User: The target is the anti-sigma F factor of Oceanobacillus iheyensis: MKNEMSLAFASVSENEAFARVAVASFITQLDPTMDELTEIKTVVSEAVTNSIIHGYHNEPHHKVYIECVLQDDEIEITIRDEGVGIKDIDEAREPLYTSKPELERSGMGFTIIENFMDSVEVISAPEKGTSVYMTKQLSKSKTVYN

The starting minibinder is: NSPYIINLSAEMAESLRQEGAILDFLINIFKNNGGGLVVIYVSPEGDVDILVFPPGATEKEKRKLRKKMRKQKRKREKERRKRRQ

Computed backbone of the complex, before any changes:
């Protein structure tokens, strides 16, 4: 069954806490483990903090957008800003995708996000904002014995 | 079921957070909706508007509820400016 949540909030640090709670509340529908729940909350915190601090330079009148989709036992999370983008992107490439080495050089905690998520795709360009698309397949609570 | 809006003032949202109730409040909204779409807006002042679209909500119904929410938001902003003046 497909299920969706969309969240938009001002780029202030206290809204990051609300965003964590909203996403955590939403994914409980799939009965995640406590570790999975904590991992997702951490990922949301890192990505939102990147948008607020690095994307918007702590300016509070911008917006961060979160889209979550639950389908079967998979979570899809997209966190988007319209900020300055990731600085080390080669302008000649101006691609929709940011390479893994560029993400690691950014210093924005993407290693943590990649450790907890099954896939991470970042689309960013200077002055065009950043979108972080992430997926995670949750553990199923399946009885081995019927 | 029909789409609906929940409006939480900043004070009410903060009260739910401090009581440890905000998580359960949101969980109930998501579970009761049964797999549709829930849209949440948080204003700079901390107001929370929640638009709940059950499965099968039409695009016309979605547009109508979003328009209603924007109208409510503009009214609240106008009243706040008047009180600050």
């Amino acid at each position: 069954m497909k299920n969706e949540m969309s969240l938009a909030f001002a780029s202030v640090s206290e809204n990051e806490a609300f965003a964590r709670v909203a996403v955590a509340s939403f994914i409980t529908q799939l009965d995640p483990t406590m570790d999975e729940l904590t991992e997702i909350k951490t990922v949301v915190s890192e990505a939102v903090t990147n948008s607020i601090i690095h994307g918007y330079h702590n300016e509070p009148h911008h917006k961060v957008y979160i889209e979550c989709v639950l389908q079967d036992d998979e979570i899809e999370i997209t966190i988007r800003d319209e900020g300055v983008g990731i600085k080390d992107i080669d302008e000649a490439r101006e691609p929709l995708y940011t390479s893994k080495p560029e993400l690691e050089r950014s210093g924005m905690g993407f290693t943590i996000i990649e450790n907890f998520m099954d896939s991470v795709e970042v689309i960013s360009a200077p002055e065009k904002g950043t979108s972080v698309y992430m997926t995670k397949q949750l553990s199923k609570s399946k009885t081995v014995y019927n | 079921n029909s789409p609906y809006i929940i409006n939480l003032s900043a004070e009410m949202a903060e009260s739910l957070r401090q009581e440890g109730a905000i998580l359960d409040f949101l969980i109930n909204i998501f579970k009761n909706n049964g797999g549709g779409l829930v849209v949440i807006y948080v204003s700079p002042e901390g107001d929370v508007d929640i638009l709940v679209f059950p499965p099968g909500a039409t695009e016309k119904e979605k547009r109508k509820l979003r328009k209603k929410m924007r109208k409510q938001k503009r009214k609240r902003e106008k009243e706040r400016r008047k009180r600050r003046q």

Where do they meet?

Model: All structures and binding effects here are computed predictions, not measurements. The binder's second strand pairs with a target strand, with backbone hydrogen bonds running from binder G36, V38, I40 and V42 to target E4, S6 and A8. Alongside, I22, L23, L26, I27 and F30 of the binder's second helix lie against the target helix carrying F18, V21 and S25. Side chains from the binder's helix and sheet converge on target F18. Each binder mutant is compared with the reference, meaning the best design so far.

User: Loop residue G36 makes a backbone hydrogen bond with target E4. How does G36→Y affect the thermodynamic favourability of binding?

Model: It is predicted to drop sharply. Y36 only grazes target N3 and E4, the bond to E4 disappears, and binder I22, L26 and I40 lose some packing. Glycine may allow a backbone shape that leads into the strand pairing and that tyrosine cannot easily adopt.

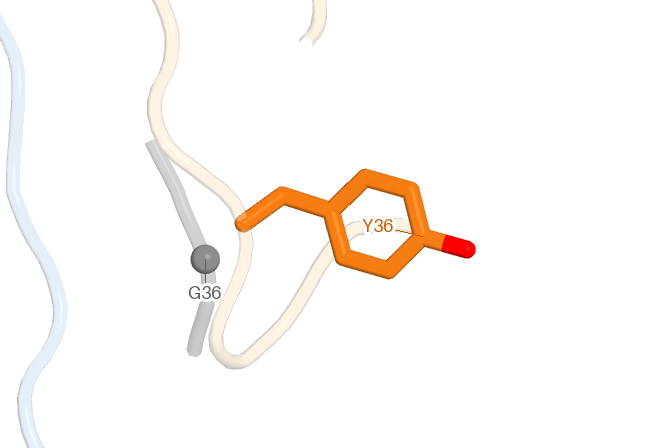
G36→Y is shown with the old residue gray and the new one orange; target residues, blue in close-ups, are too distant to appear here. Here and below, any dashes link polar atoms that lie close in one sampled model; some don't hold up in repeat predictions, and the text doesn't count them.

User: R17, in the first helix, just brushes target F18. Does R17→W improve complementarity at the interface?

Model: Yes, predicted binding improves, and this mutant becomes the reference. W17 rests against target A17, F18 and V21. Its broad ring probably covers this nonpolar patch better than a flexible, charged arginine.

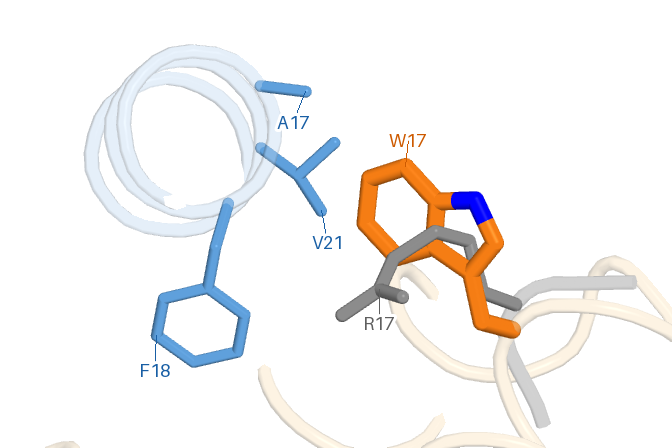
R17→W is shown with target A17, F18 and V21.

User: V38 pairs through its backbone with target E4 and S6. Is the V38→H mutant a stronger or weaker binder than the reference?

Model: Weaker, by prediction. H38 keeps the pairing and adds a hydrogen bond to the backbone of target E4, so the contacts do not explain the loss. Valine's strong preference for strands may matter more than the extra bond.

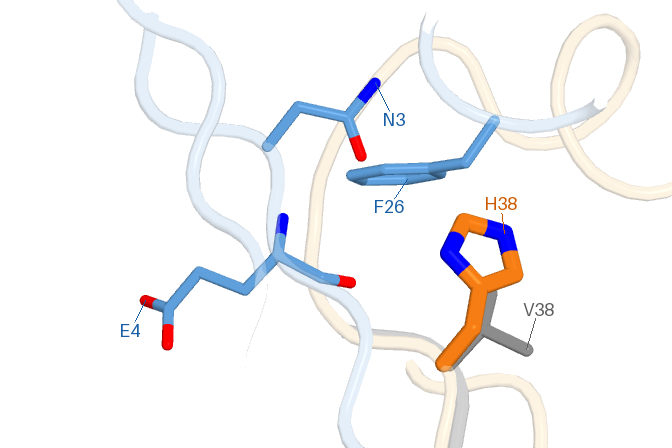
V38→H is shown with target N3, E4 and F26.

User: G36 and L37 contact target E4, V42 lies against target F9 and F18, and V48 in the third strand also meets F18. True or false: combining G36→Y, L37→Q, V42→Q and V48→W strengthens binding.

Model: False; modelled binding gets far weaker. Y36 again loses its backbone bond, while Q37 and W48 keep their partners. Q42 gains hydrogen bonds to target N15 and K63 but leaves F18, as do binder I22 and L26. G36→Y could suffice for the drop, though disturbed packing around target F18 may contribute.

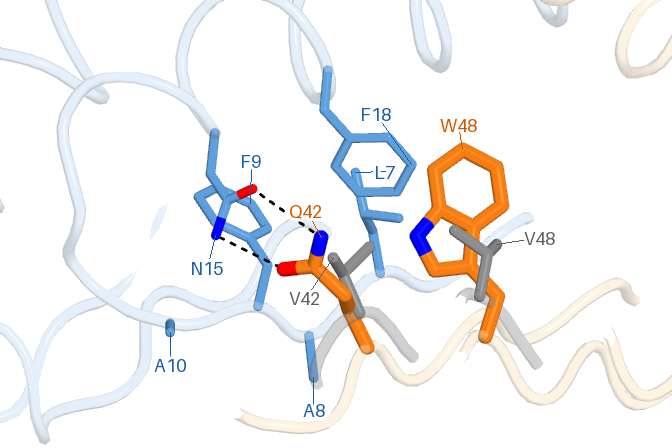
V42→Q and V48→W are shown with target residues including F9, N15 and F18.

User: I40, in the paired strand, nestles against target M5, L7 and F18. If we make I40→L, do we lose affinity?

Model: No, predicted affinity is about the same. L40 retains those contacts and the backbone bonds to target S6 and A8, suggesting that either aliphatic shape fits. The reference keeps I40.

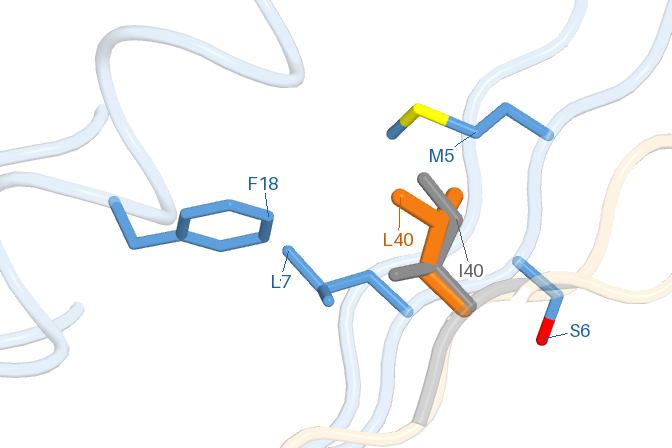
I40→L is shown with target M5, S6, L7 and F18.

User: L37, early in that strand, leans on target E4. How does L37→T affect the favourability of binding?

Model: It goes down in the prediction. T37 hardly reaches target E4, and binder V39 and I40 lose contact with target S6 and M5, respectively. The E14 residues of the two chains also approach each other. Despite new hydrogen bonds from the binder's loop to target N3, the shorter side chain seems to loosen packing along the strand.

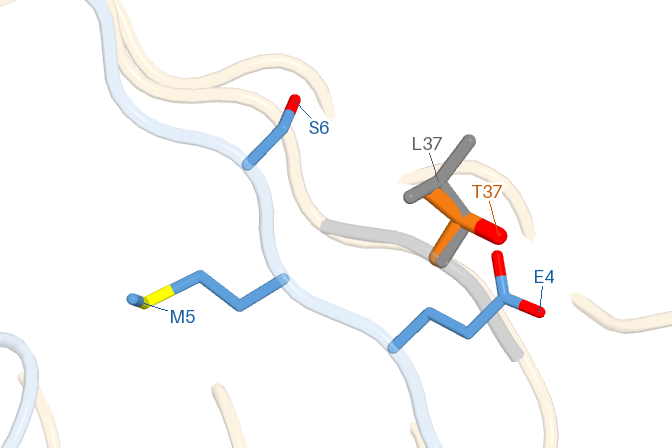
L37→T is shown with target E4, M5 and S6.

User: A57 sits in a loop with no lasting target contact. Does A57→S improve complementarity?

Model: No, computed binding is essentially unchanged. S57 does not engage the target either, so its hydroxyl presumably has nothing to offer the interface.

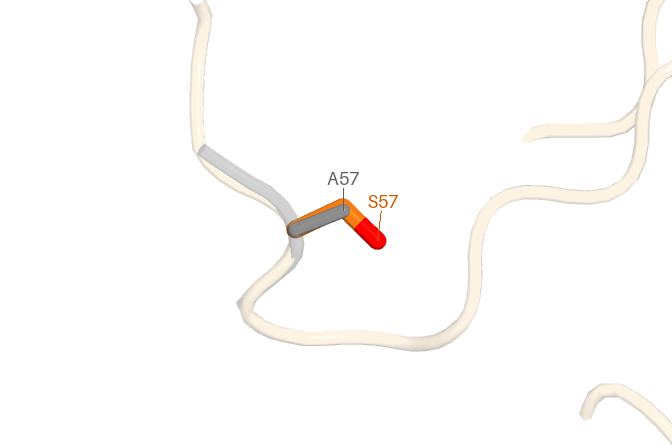
A57→S is shown with no target residue near enough to draw.

User: F30 touches target M5, S25 and F26, while G36, V38 and I40 pair with the target strand. Is a mutant with F30→Y, G36→L, V38→H and I40→F stronger or weaker than the reference?

Model: It is predicted to be far weaker, and it cannot be placed reliably on the target. V38→H is unfavourable alone, and the other mutations may crowd the interface or strain the loop, but their effects cannot be separated.

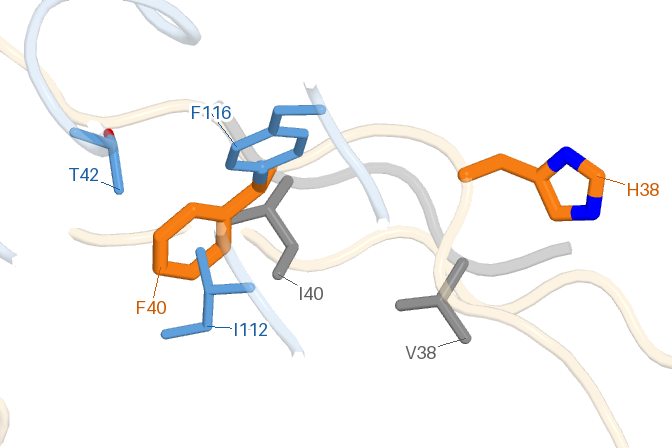
I40→F and V38→H are shown near target T42, I112 and F116, with the reference laid onto the mutant's pose.

User: L23, in the second helix, contacts target V21, A24 and S25, and its backbone hydrogen-bonds to S25. True or false: L23→Y strengthens binding.

Model: False; predicted binding stays about level. Y23 keeps target V21 and A24 and gains a hydrogen bond to K41, but loses S25, while binder I22 and L26 slip off target F18. The gains and losses may cancel.

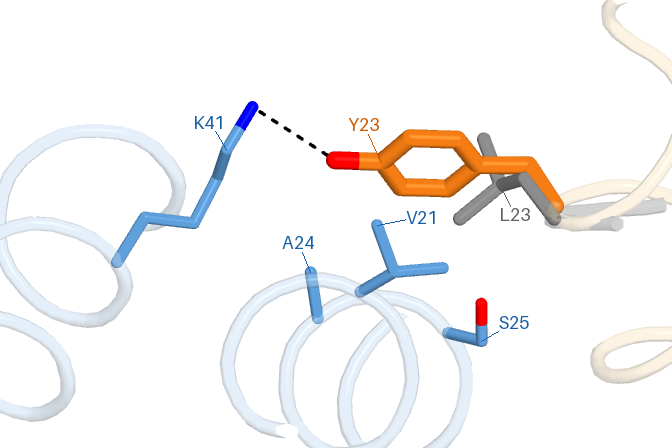
L23→Y is shown with target V21, A24, S25 and K41.

User: Back to I40 and its contacts with target M5, L7 and F18. If we make I40→Y, do we lose affinity?

Model: Yes, expected affinity falls steeply, and no dependable bound arrangement emerges. Since leucine is tolerated, this nonpolar pocket probably lacks room for a large ring tipped with a hydroxyl.

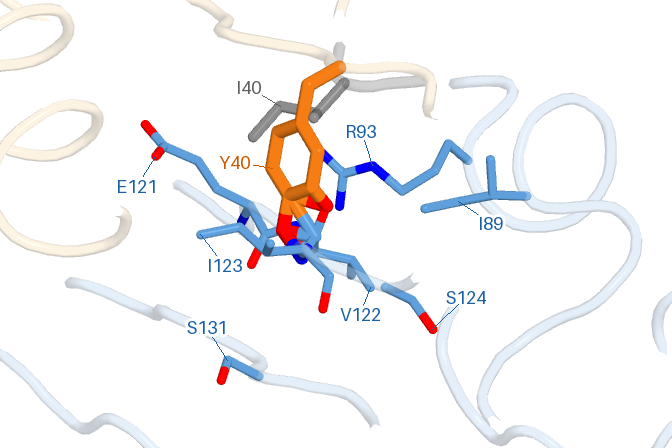
I40→Y is shown near target residues including I89, R93 and I123, with the reference laid onto the mutant's pose.

User: W17 covers target A17, F18 and V21, while G36, I40 and Y41 follow the target strand from E4 to A8. What do W17→L, G36→H, I40→Y and Y41→M together do to the favourability of binding?

Model: It is computed to fall a long way, and the binder's placement is uncertain. I40→Y does this alone, so the result says little about the other mutations.

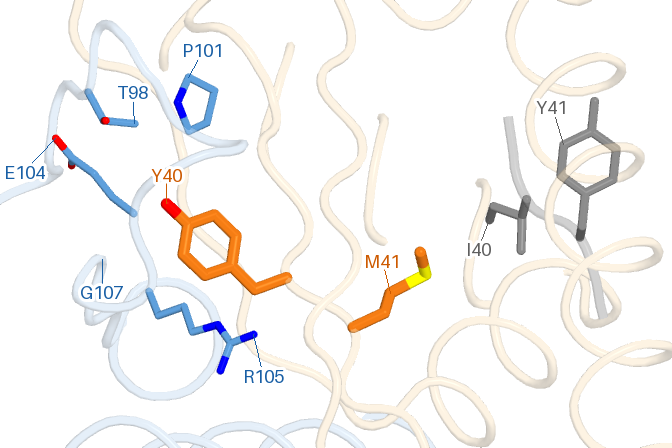
I40→Y and Y41→M are shown near target residues including P101, E104 and R105, with the reference laid onto the mutant's pose.

User: I27 meets target S25, G35 skims target K2 and N3, L37 meets target E4, and V48 meets target F18. Do I27→Y, G35→H, L37→Y and V48→L improve complementarity?

Model: No, predicted binding worsens. Y27 extends to target T28 and Q29, H35 reaches target M1, Y37 adds target M5 and a hydrogen bond to S6, and L48 stays on target F18. However, binder L23 loses packing against target S25, and I40 against target M5. The added bulk may buy peripheral contacts at the expense of the central fit, though no single mutation can be blamed.

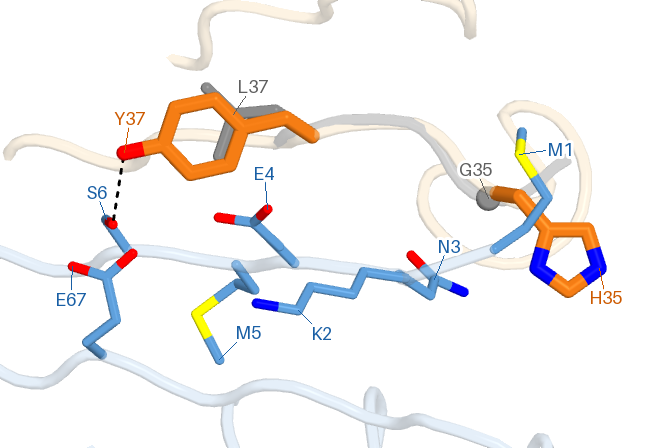
L37→Y and G35→H are shown with target M1 through S6 and E67.

User: V48 rests against target F18. Is the mutant with only V48→F stronger or weaker than the reference?

Model: Far weaker, according to the prediction. F48 still touches target F18, but binder W17 and I22 no longer do, and L23 loses target V21. The larger ring likely pushes its neighbours away from the target helix.

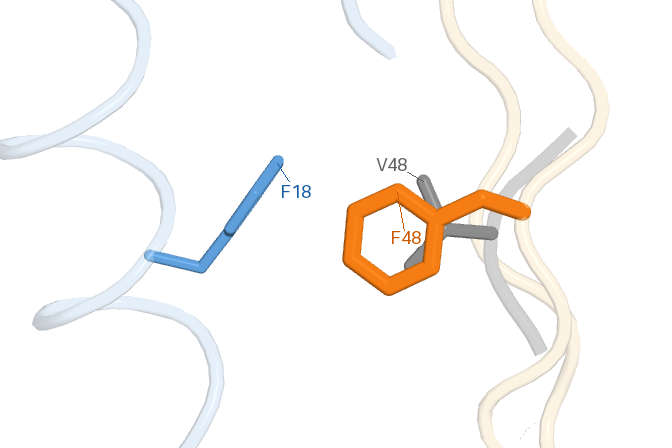
V48→F is shown with target F18.

User: W17 and L23 lie on the target helix around V21, V39 touches target S6, and R80 in the third helix has no stable contact. If we make W17→R, L23→A, V39→E and R80→Y, do we lose affinity?

Model: No, modelled affinity is roughly kept, and the reference stands. R17 and Y80 make no persistent contact, and A23 and E39 only brush the target. Because tryptophan outperforms arginine at position 17 as a single change, the other mutations may compensate, but the contacts do not show how.

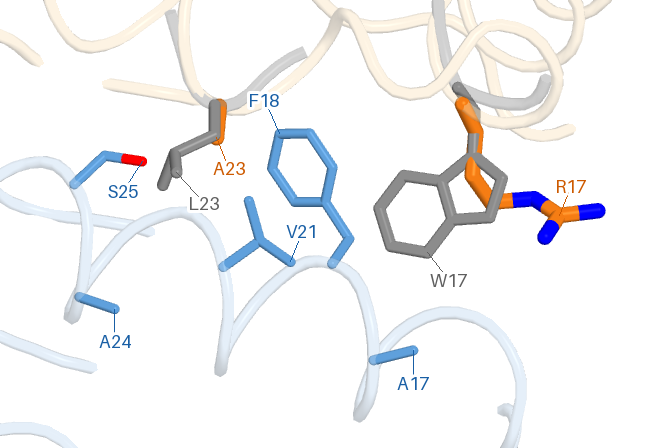
L23→A and W17→R are shown with target A17, F18, V21, A24 and S25.

User: P44, in the loop after the paired strand, scarcely reaches target A10. How does P44→L affect the favourability of binding?

Model: It is predicted to go up, making this mutant the reference. L44 settles against target A10 and P60. Leucine's longer reach probably buries nonpolar surface that the compact proline leaves exposed.

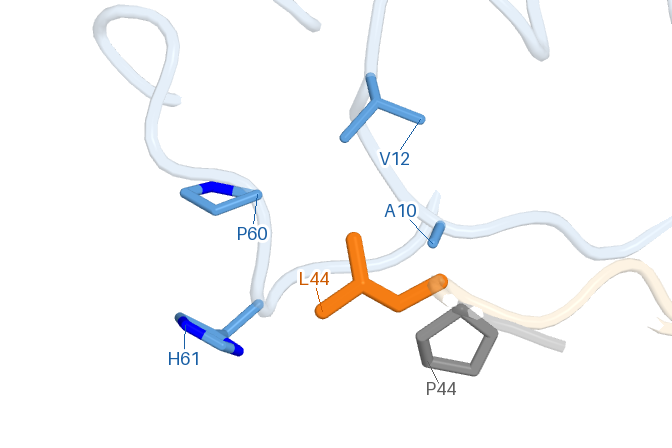
P44→L is shown with target A10, V12, P60 and H61.

User: I22, in the second helix, sits against target F18. Does I22→L improve complementarity?

Model: No, predicted binding is much the same, so I22 stays. L22 touches target F18 and V21, and L44 gains target V12, but binder W17 and L26 lose some contact with the target helix. The packing appears to be redistributed without net benefit.

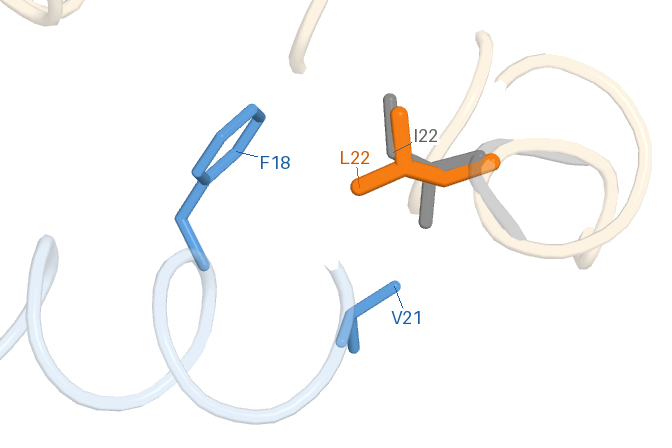
I22→L is shown with target F18 and V21.

User: L23 contacts target V21 and S25, V39 contacts target S6, S43 grazes target A10 and N15, and K73 has no consistent partner. Is a mutant with L23→A, V39→E, S43→D and K73→Q stronger or weaker than the reference?

Model: Slightly stronger in the prediction, so it becomes the reference. A23, E39 and D43 touch the target only lightly, and Q73 has no lasting contact, so packing does not explain the gain. The binder becomes more negative, which might help near target K63, a residue that binder K73 approaches in several models. No mutation can be credited individually.

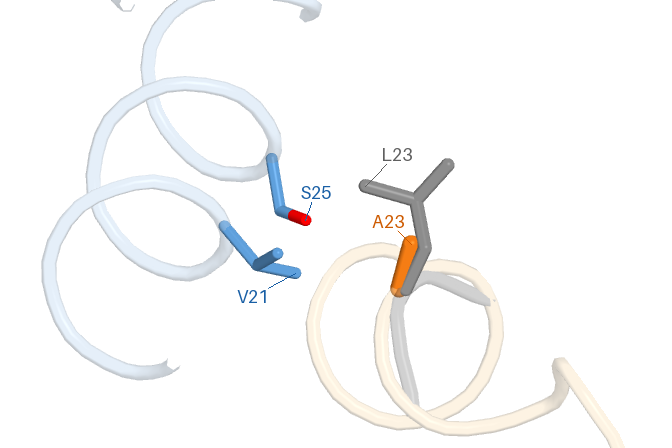
L23→A is shown with target V21 and S25.

User: Which design is best overall?

Model: The one carrying R17→W, L23→A, V39→E, S43→D, P44→L and K73→Q. It is predicted to bind far better than the start, with a confidently modelled interface.

Its sequence is: NSPYIINLSAEMAESLWQEGAIADFLINIFKNNGGGLVEIYVDLEGDVDILVFPPGATEKEKRKLRKKMRKQQRKREKERRKRRQ

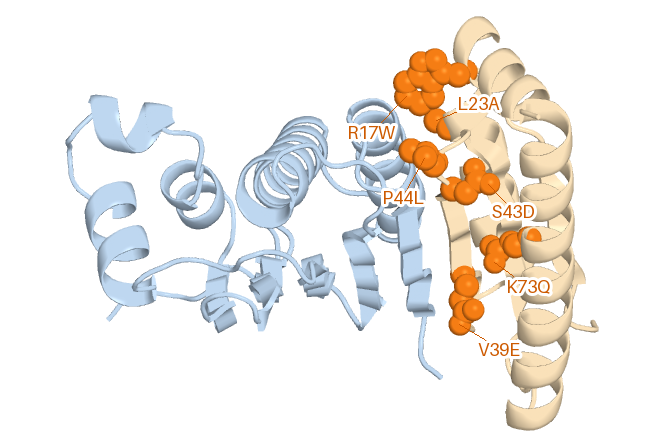
The final complex is shown with the target pale blue, the binder pale orange and side chains that differ from the start as orange spheres.

User: What does this target want from a binder?

Model: The predictions favour a paired strand beside a closely fitted hydrophobic cluster. Binder G36, V38, I40 and V42 supply backbone bonds along target K2 to A10. Glycine is preferred at 36, leucine at 37 and valine at 38, while 40 accepts isoleucine or leucine.

Around target F18, the favoured design uses modest aliphatic side chains at binder 22, 26, 42 and 48, with F30 covering target M5, S25 and F26 nearby. Extra nonpolar surface is predicted to pay at two edges: tryptophan at 17 against the target helix, and leucine at 44 against target A10 and P60. Position 23 appears tolerant of different sizes.

The predictions argue against bulk at 36, histidine at 38, threonine at 37 and aromatic rings at 40 or 48. Added contacts or hydrogen bonds do not by themselves improve predicted binding, particularly when the central packing suffers.